User: The target is dipicolinate synthase from Streptococcus: MYQVVKMQAEFEPWWFFEDWQKNITESADFIQFDEALVCFKEEWQRLYQKLPCYQSRQTLLAAFWSSKEQYWCEECADYLQNYHSLLLLEDWEIVSQKHYIACFEQQKGLVSFSG

The starting antibody Fv, numbered sequentially along each chain, is: VH: QVQLQQSDAELVKPGASVKISCKASGYTFTDDMMHWAKQKPEQGLEWIGYIYPKVDSIKYNEKFKGKATLTADKSSSTAYMQLNSLTSEDSAVYFCKRGPVSHWGQGTTLTVSS VL: DIQMTQSPASLSVSVGETVTITCRASENIFIYLAWYQQKQGKSPQLLVYAASRLLDGVPSRFSGSGSGTQYSLKINSLQSEDFGSYYCQHYLRSPHTFGGGTRLEIK

Predicted structure:
Amino acid sequence: MYQVVKMQAEFEPWWFFEDWQKNITESADFIQFDEALVCFKEEWQRLYQKLPCYQSRQTLLAAFWSSKEQYWCEECADYLQNYHSLLLLEDWEIVSQKHYIACFEQQKGLVSFSG
Amino acid sequence: QVQLQQSDAELVKPGASVKISCKASGYTFTDDMMHWAKQKPEQGLEWIGYIYPKVDSIKYNEKFKGKATLTADKSSSTAYMQLNSLTSEDSAVYFCKRGPVSHWGQGTTLTVSS
Amino acid sequence: DIQMTQSPASLSVSVGETVTITCRASENIFIYLAWYQQKQGKSPQLLVYAASRLLDGVPSRFSGSGSGTQYSLKINSLQSEDFGSYYCQHYLRSPHTFGGGTRLEIK
Repeated sequence: MYQVVKMQAEFEPWWFFEDWQKNITESADFIQFDEALVCFKEEWQRLYQKLPCYQSRQTLLAAFWSSKEQYWCEECADYLQNYHSLLLLEDWEIVSQKHYIACFEQQKGLVSFSG
Repeated sequence: QVQLQQSDAELVKPGASVKISCKASGYTFTDDMMHWAKQKPEQGLEWIGYIYPKVDSIKYNEKFKGKATLTADKSSSTAYMQLNSLTSEDSAVYFCKRGPVSHWGQGTTLTVSS
Repeated sequence: DIQMTQSPASLSVSVGETVTITCRASENIFIYLAWYQQKQGKSPQLLVYAASRLLDGVPSRFSGSGSGTQYSLKINSLQSEDFGSYYCQHYLRSPHTFGGGTRLEIK
């Protein structure tokens, strides 16, 4: 079972922070990897066309953003970057190594924020 | 404060079944997966599987398929693991744990003795 | 399945010493590695996640490092409360296998 997941959070999808699932905005289930991959590619292209910055990984996790989508965090005393993230998961986890796709390892407009 | 409260120790005979509970508090039960692990003194820690309560998605370690059955009750924020056809090899401490990395329950000791 | 090879299996050391525990994964687990401390008779406690992120409240003498297939937990200036067992676990994907553990004992 595969899931194509969209989420929005103040962190990239590959951190899998505690309760990350509460940030999911959309998800779809697929029995076949190839069907999930078609959906993932379509959503990847839509986000690519809408947002100027992205980081995408061969593990089929991607974050897209614009520096114009920052908001003030009172507790942090700082602005937080909003990320529009796309994930292709196998049983709600990172896909098996046989499903890694090297051409998805790419980025543009990297924001240097490790935190 | 996140807390995972497990049911009390069990002493059972071979061939029986047991159901271990794990009651979650301090977070929204459906926002994270519940994992289970087995620990024997000489064999270390083994991962059993998880349940994602929001969508009832379950994954087992192949080693525990048929031995363990994971369920969750969203209304009581409680996860359960049933162990079937018990043998002495099932004698261990069993833990529930939140998410892939987070808080652990206190453990439930299972002793299978004739 | 991803195997985790943890070493050493045990260490006998004195308070104030610095120790390093290592885990090797059978394949790239990127950063998806956690370190746990377990006191006798207690449940494991998370120390480090994402290979190098220290959980809030864990003393700064603990540090995690590594990527790919090689990972380490370092304890600087060991304290008496640091004795016990330590485990690594990967959480890249199922099954989430543990290292064999390291028992840290007073010399």

Expert: All structures and binding effects here are model predictions, so experiments might show something different.

User: If we introduce VL A50V, should we expect the binder to improve?

Expert: No, expect a large decline from the start. VL A50, in CDR-L2, rests against target W15, and with valine the model finds no reliable binding pose. The space beside the tryptophan may fit a methyl group but not a branched side chain.

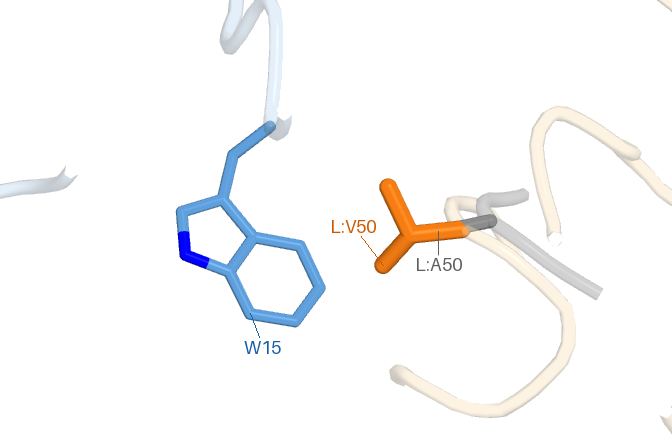
VL A50V beside target W15, with the old side chain gray, the new one orange and the target blue. Each close-up shows one of several predicted models, with close polar atoms joined by dashes; the text counts only contacts that most of the models share.

User: Is VL S94D worth synthesizing if my goal is tighter binding?

Expert: No, it is predicted to bind worse. VL S94, in CDR-L3, hydrogen-bonds to target E93 through its backbone and its hydroxyl. With aspartate, the antibody sits differently, and the new residue only grazes target W15 and F16. Repulsion from E93 plausibly adds to the cost of losing serine.

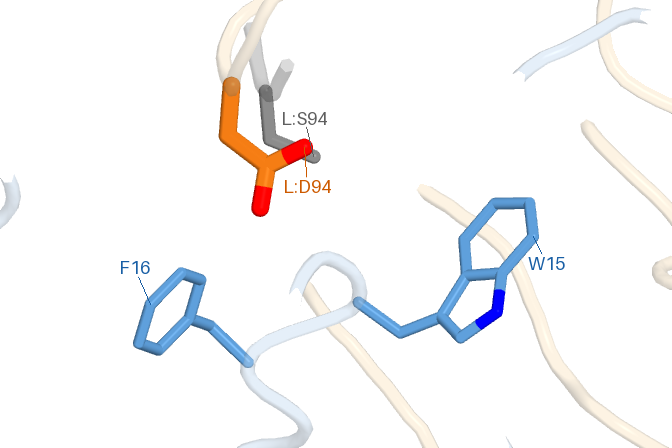
VL S94D with target W15 and F16, the old binder laid onto the new pose.

User: In which direction does VL R93L push binding?

Expert: Sharply downward, in the prediction. VL R93, in CDR-L3, only brushes target E93 through Q97 and Y100, yet leucine leaves no convincing pose. Such light contacts do not explain so large a loss.

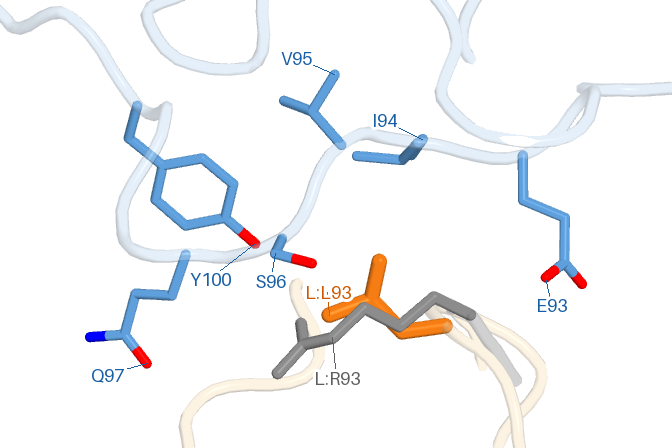
VL R93L laid onto the earlier pose, with target E93 through Q97 and Y100.

User: Does VL R93S leave binding unchanged?

Expert: No, predicted binding goes up, and this design becomes the running best. Serine keeps faint contact with target E93 and I94 but no longer reaches the rest of that stretch. A small polar residue may let its neighbours in the loop settle more comfortably.

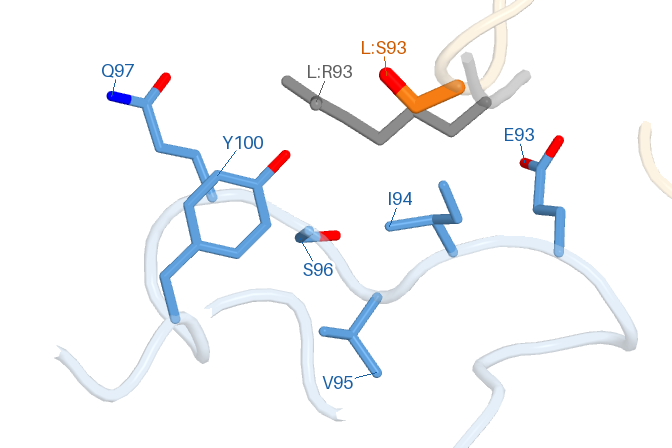
VL R93S with target E93 through Q97 and Y100.

User: With VL R93S carried forward, what verdict would you give VL L92V?

Expert: Unfavourable; modelled binding drops steeply. VL L92, in CDR-L3, makes a hydrophobic contact with target I94, and the valine design cannot be placed with confidence. Valine is shorter and branches nearer the backbone, so it may fail to reach I94.

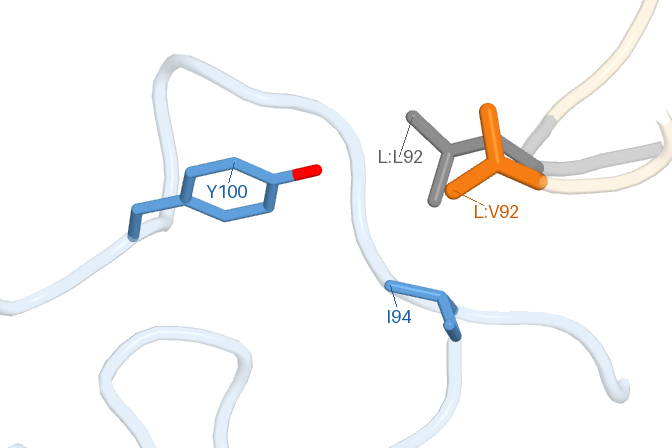
VL L92V laid onto the earlier pose, with target I94 and Y100.

User: Gain, loss or no change from VL Y32N?

Expert: A large predicted loss. VL Y32, in CDR-L1, lies against target W14, F16 and I94 and hydrogen-bonds to the W14 backbone. Asparagine yields no dependable pose. It can form hydrogen bonds, but is probably too short and polar to replace the ring in this hydrophobic patch.

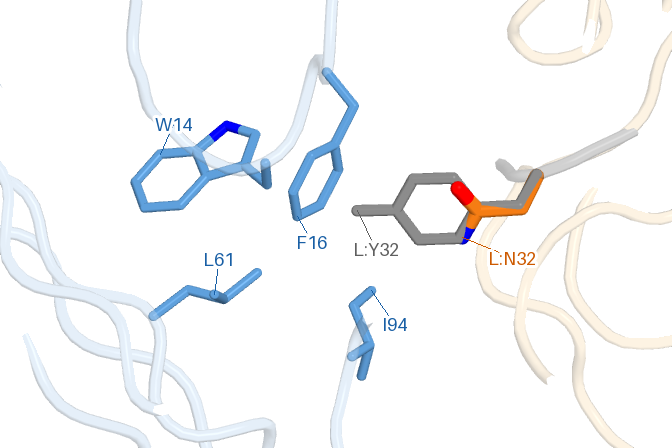
VL Y32N with target W14, F16, L61 and I94.

User: Should we expect an improvement from VH Y52F?

Expert: No, expect a decline. In CDR-H2, either ring sits against target Q21 and W92. Elsewhere, VH D32 loses its hydrogen bond to the backbone of target D19 and comes near that residue's like charge, while VH K59 loses its close packing with target D91. The tyrosine hydroxyl may help position VH indirectly.

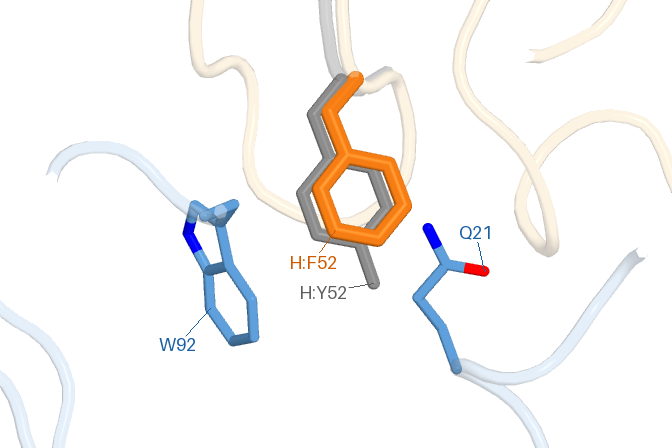
VH Y52F with target Q21 and W92.

User: Is VL S94L worth making for tighter binding?

Expert: No, it is expected to bind far worse. The serine's hydrogen bonds to target E93 disappear, and in a different pose leucine merely skims target W15 and F16. Since neutral leucine and acidic aspartate both displace the antibody, losing the link to E93 is the likelier shared cause.

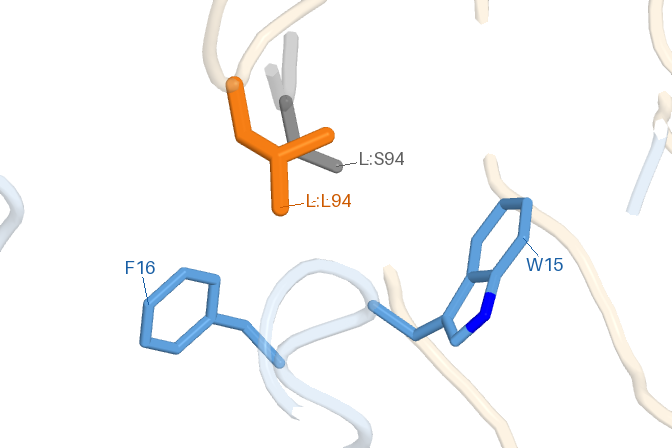
VL S94L with target W15 and F16, the old binder laid onto the new pose.

User: Which way does VL Y32M move binding?

Expert: Far downward, according to the model, and no clear pose emerges. Methionine is hydrophobic, like target W14, F16 and I94, but lacks tyrosine's flat ring and hydroxyl. Hydrophobicity alone seems insufficient here.

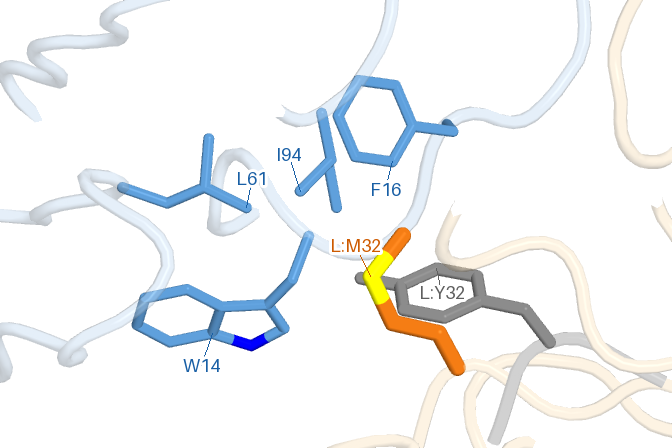
VL Y32M with target W14, F16, L61 and I94.

User: Does binding stay the same with VL S93F?

Expert: No, computed binding falls a long way. Serine lightly touches target E93 and I94, whereas phenylalanine leaves the antibody's placement uncertain. Together with the leucine result, this suggests that bulky hydrophobic residues suit the position poorly, while long, flexible, charged arginine is tolerated.

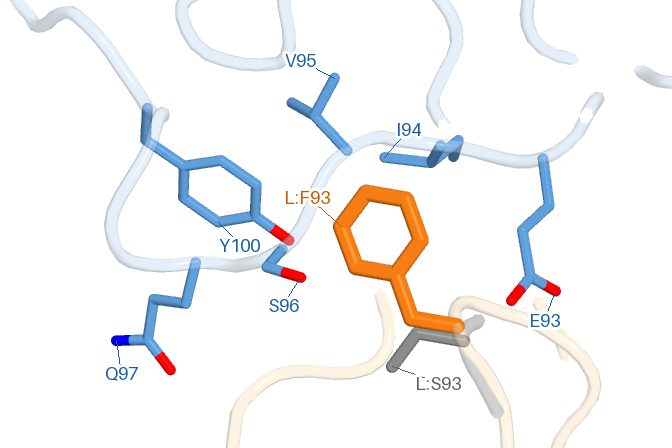
VL S93F laid onto the earlier pose, with target E93 through Q97 and Y100.

User: What is your verdict on VL Y32F?

Expert: Strongly unfavourable for predicted binding. Phenylalanine retains the ring that meets target W14, F16 and I94, yet gives no trustworthy pose. Only the hydroxyl is removed, which points to its hydrogen bond with the W14 backbone as an anchor.

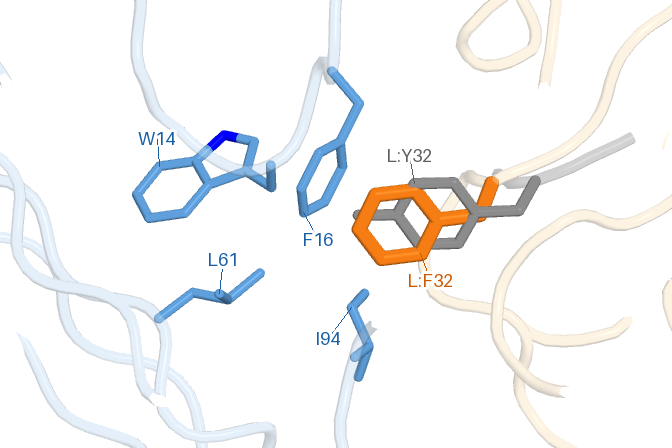
VL Y32F with target W14, F16, L61 and I94.

User: Is VL Y32V a gain, a loss or neither?

Expert: A heavy loss in the model, with no well-defined complex. Valine's side chain cannot hydrogen-bond to the backbone of target W14, and is probably too small to span target F16 and I94 as tyrosine does.

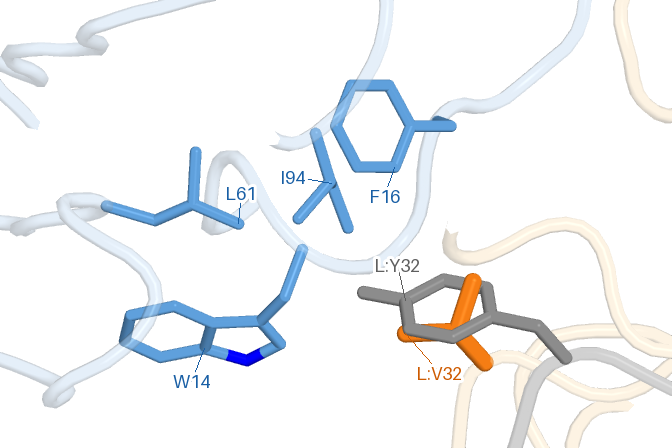
VL Y32V with target W14, F16, L61 and I94.

User: If we introduce VL L92F, should binding improve?

Expert: No, expect a steep decline. The pose shifts, and phenylalanine leans on target T59 instead of I94. Packing is also lost between VH R98 and target E18, and between VL R53 and target W15. With smaller valine also faring badly, the site appears to need leucine's particular shape.

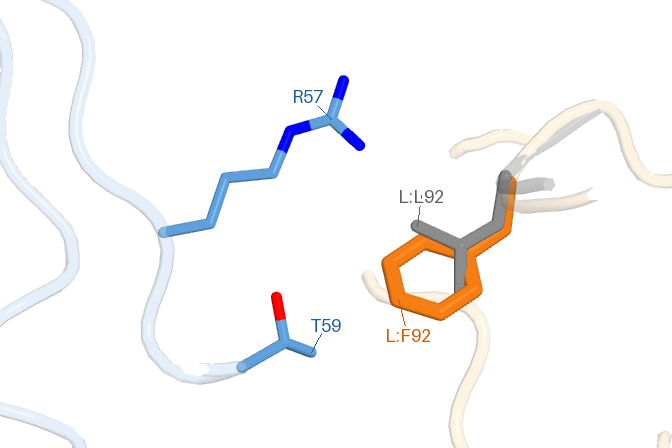
VL L92F with target R57 and T59, the old binder laid onto the new pose.

User: Is VH S102R worth synthesizing for tighter binding?

Expert: Yes, likely worth it: predicted binding improves, and this design, which keeps VL R93S, becomes the running best. VH S102, in CDR-H3, hydrogen-bonds to target E18, whereas arginine makes only glancing contact with it. The contacts therefore do not explain the gain, though a positive charge near acidic target E18 and D19 may help.

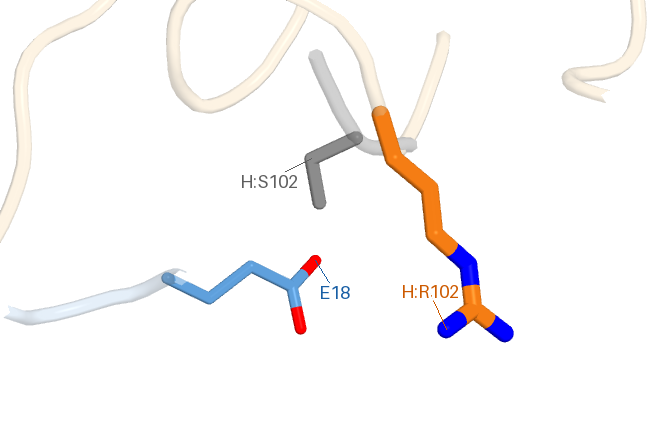
VH S102R with target E18.

User: On that background, in which direction does VL L92V push binding?

Expert: Strongly downward, the model predicts. Replacing the leucine that meets target I94 again leaves no reliable pose, so VH S102R does not compensate for the shorter side chain.

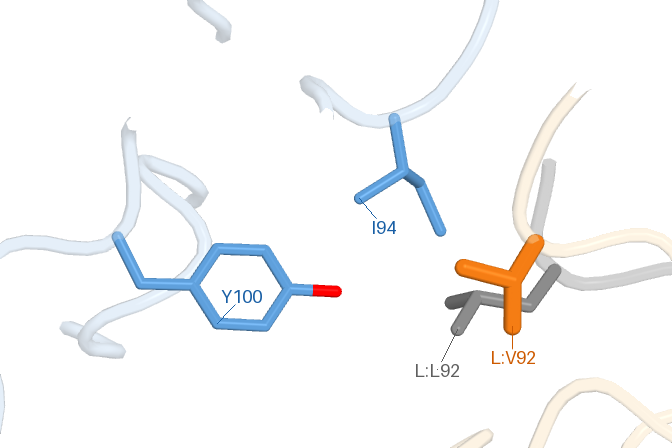
VL L92V with target I94 and Y100.

User: Which design is best overall?

Expert: The one combining VL R93S and VH S102R. It is predicted to bind far better than the start, with moderate confidence in its interface.

Its sequence is: VH: QVQLQQSDAELVKPGASVKISCKASGYTFTDDMMHWAKQKPEQGLEWIGYIYPKVDSIKYNEKFKGKATLTADKSSSTAYMQLNSLTSEDSAVYFCKRGPVRHWGQGTTLTVSS VL: DIQMTQSPASLSVSVGETVTITCRASENIFIYLAWYQQKQGKSPQLLVYAASRLLDGVPSRFSGSGSGTQYSLKINSLQSEDFGSYYCQHYLSSPHTFGGGTRLEIK

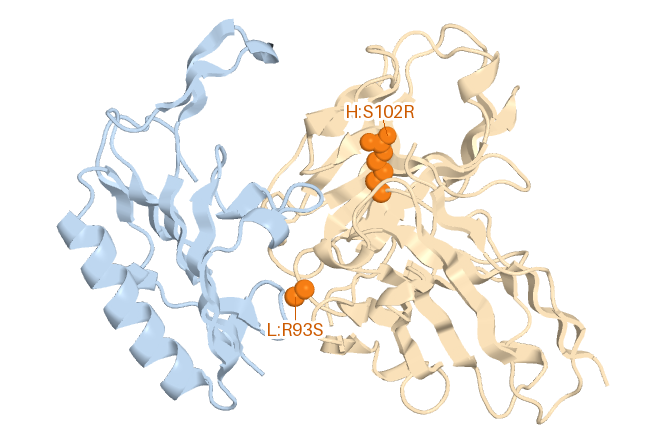
The final complex, with the target pale blue, the binder pale orange and the VL R93S and VH S102R side chains as orange spheres.

User: What does this target want from a binder?

Expert: The predictions favour a close hydrophobic fit held by specific hydrogen bonds. In VL, that means tyrosine at 32 for target F16, I94 and the W14 backbone, small alanine at 50 against target W15, leucine at 92 against target I94, and serine at 94 for target E93. In VH, tyrosine is preferred to phenylalanine at 52, beside target Q21 and W92.

The modelled gains come from positions that touch the target only lightly in the final design: small, polar serine at VL 93 and positively charged arginine at VH 102. Salt bridges from VH K59 to target D91 and from VH R98 to target D19 also complement the acidic surface, though no change tests them.

The predictions argue against bulky hydrophobic residues at VL 93, against aspartate or leucine at VL 94, and against even conservative changes at the close contacts, such as VL Y32F, A50V and L92V.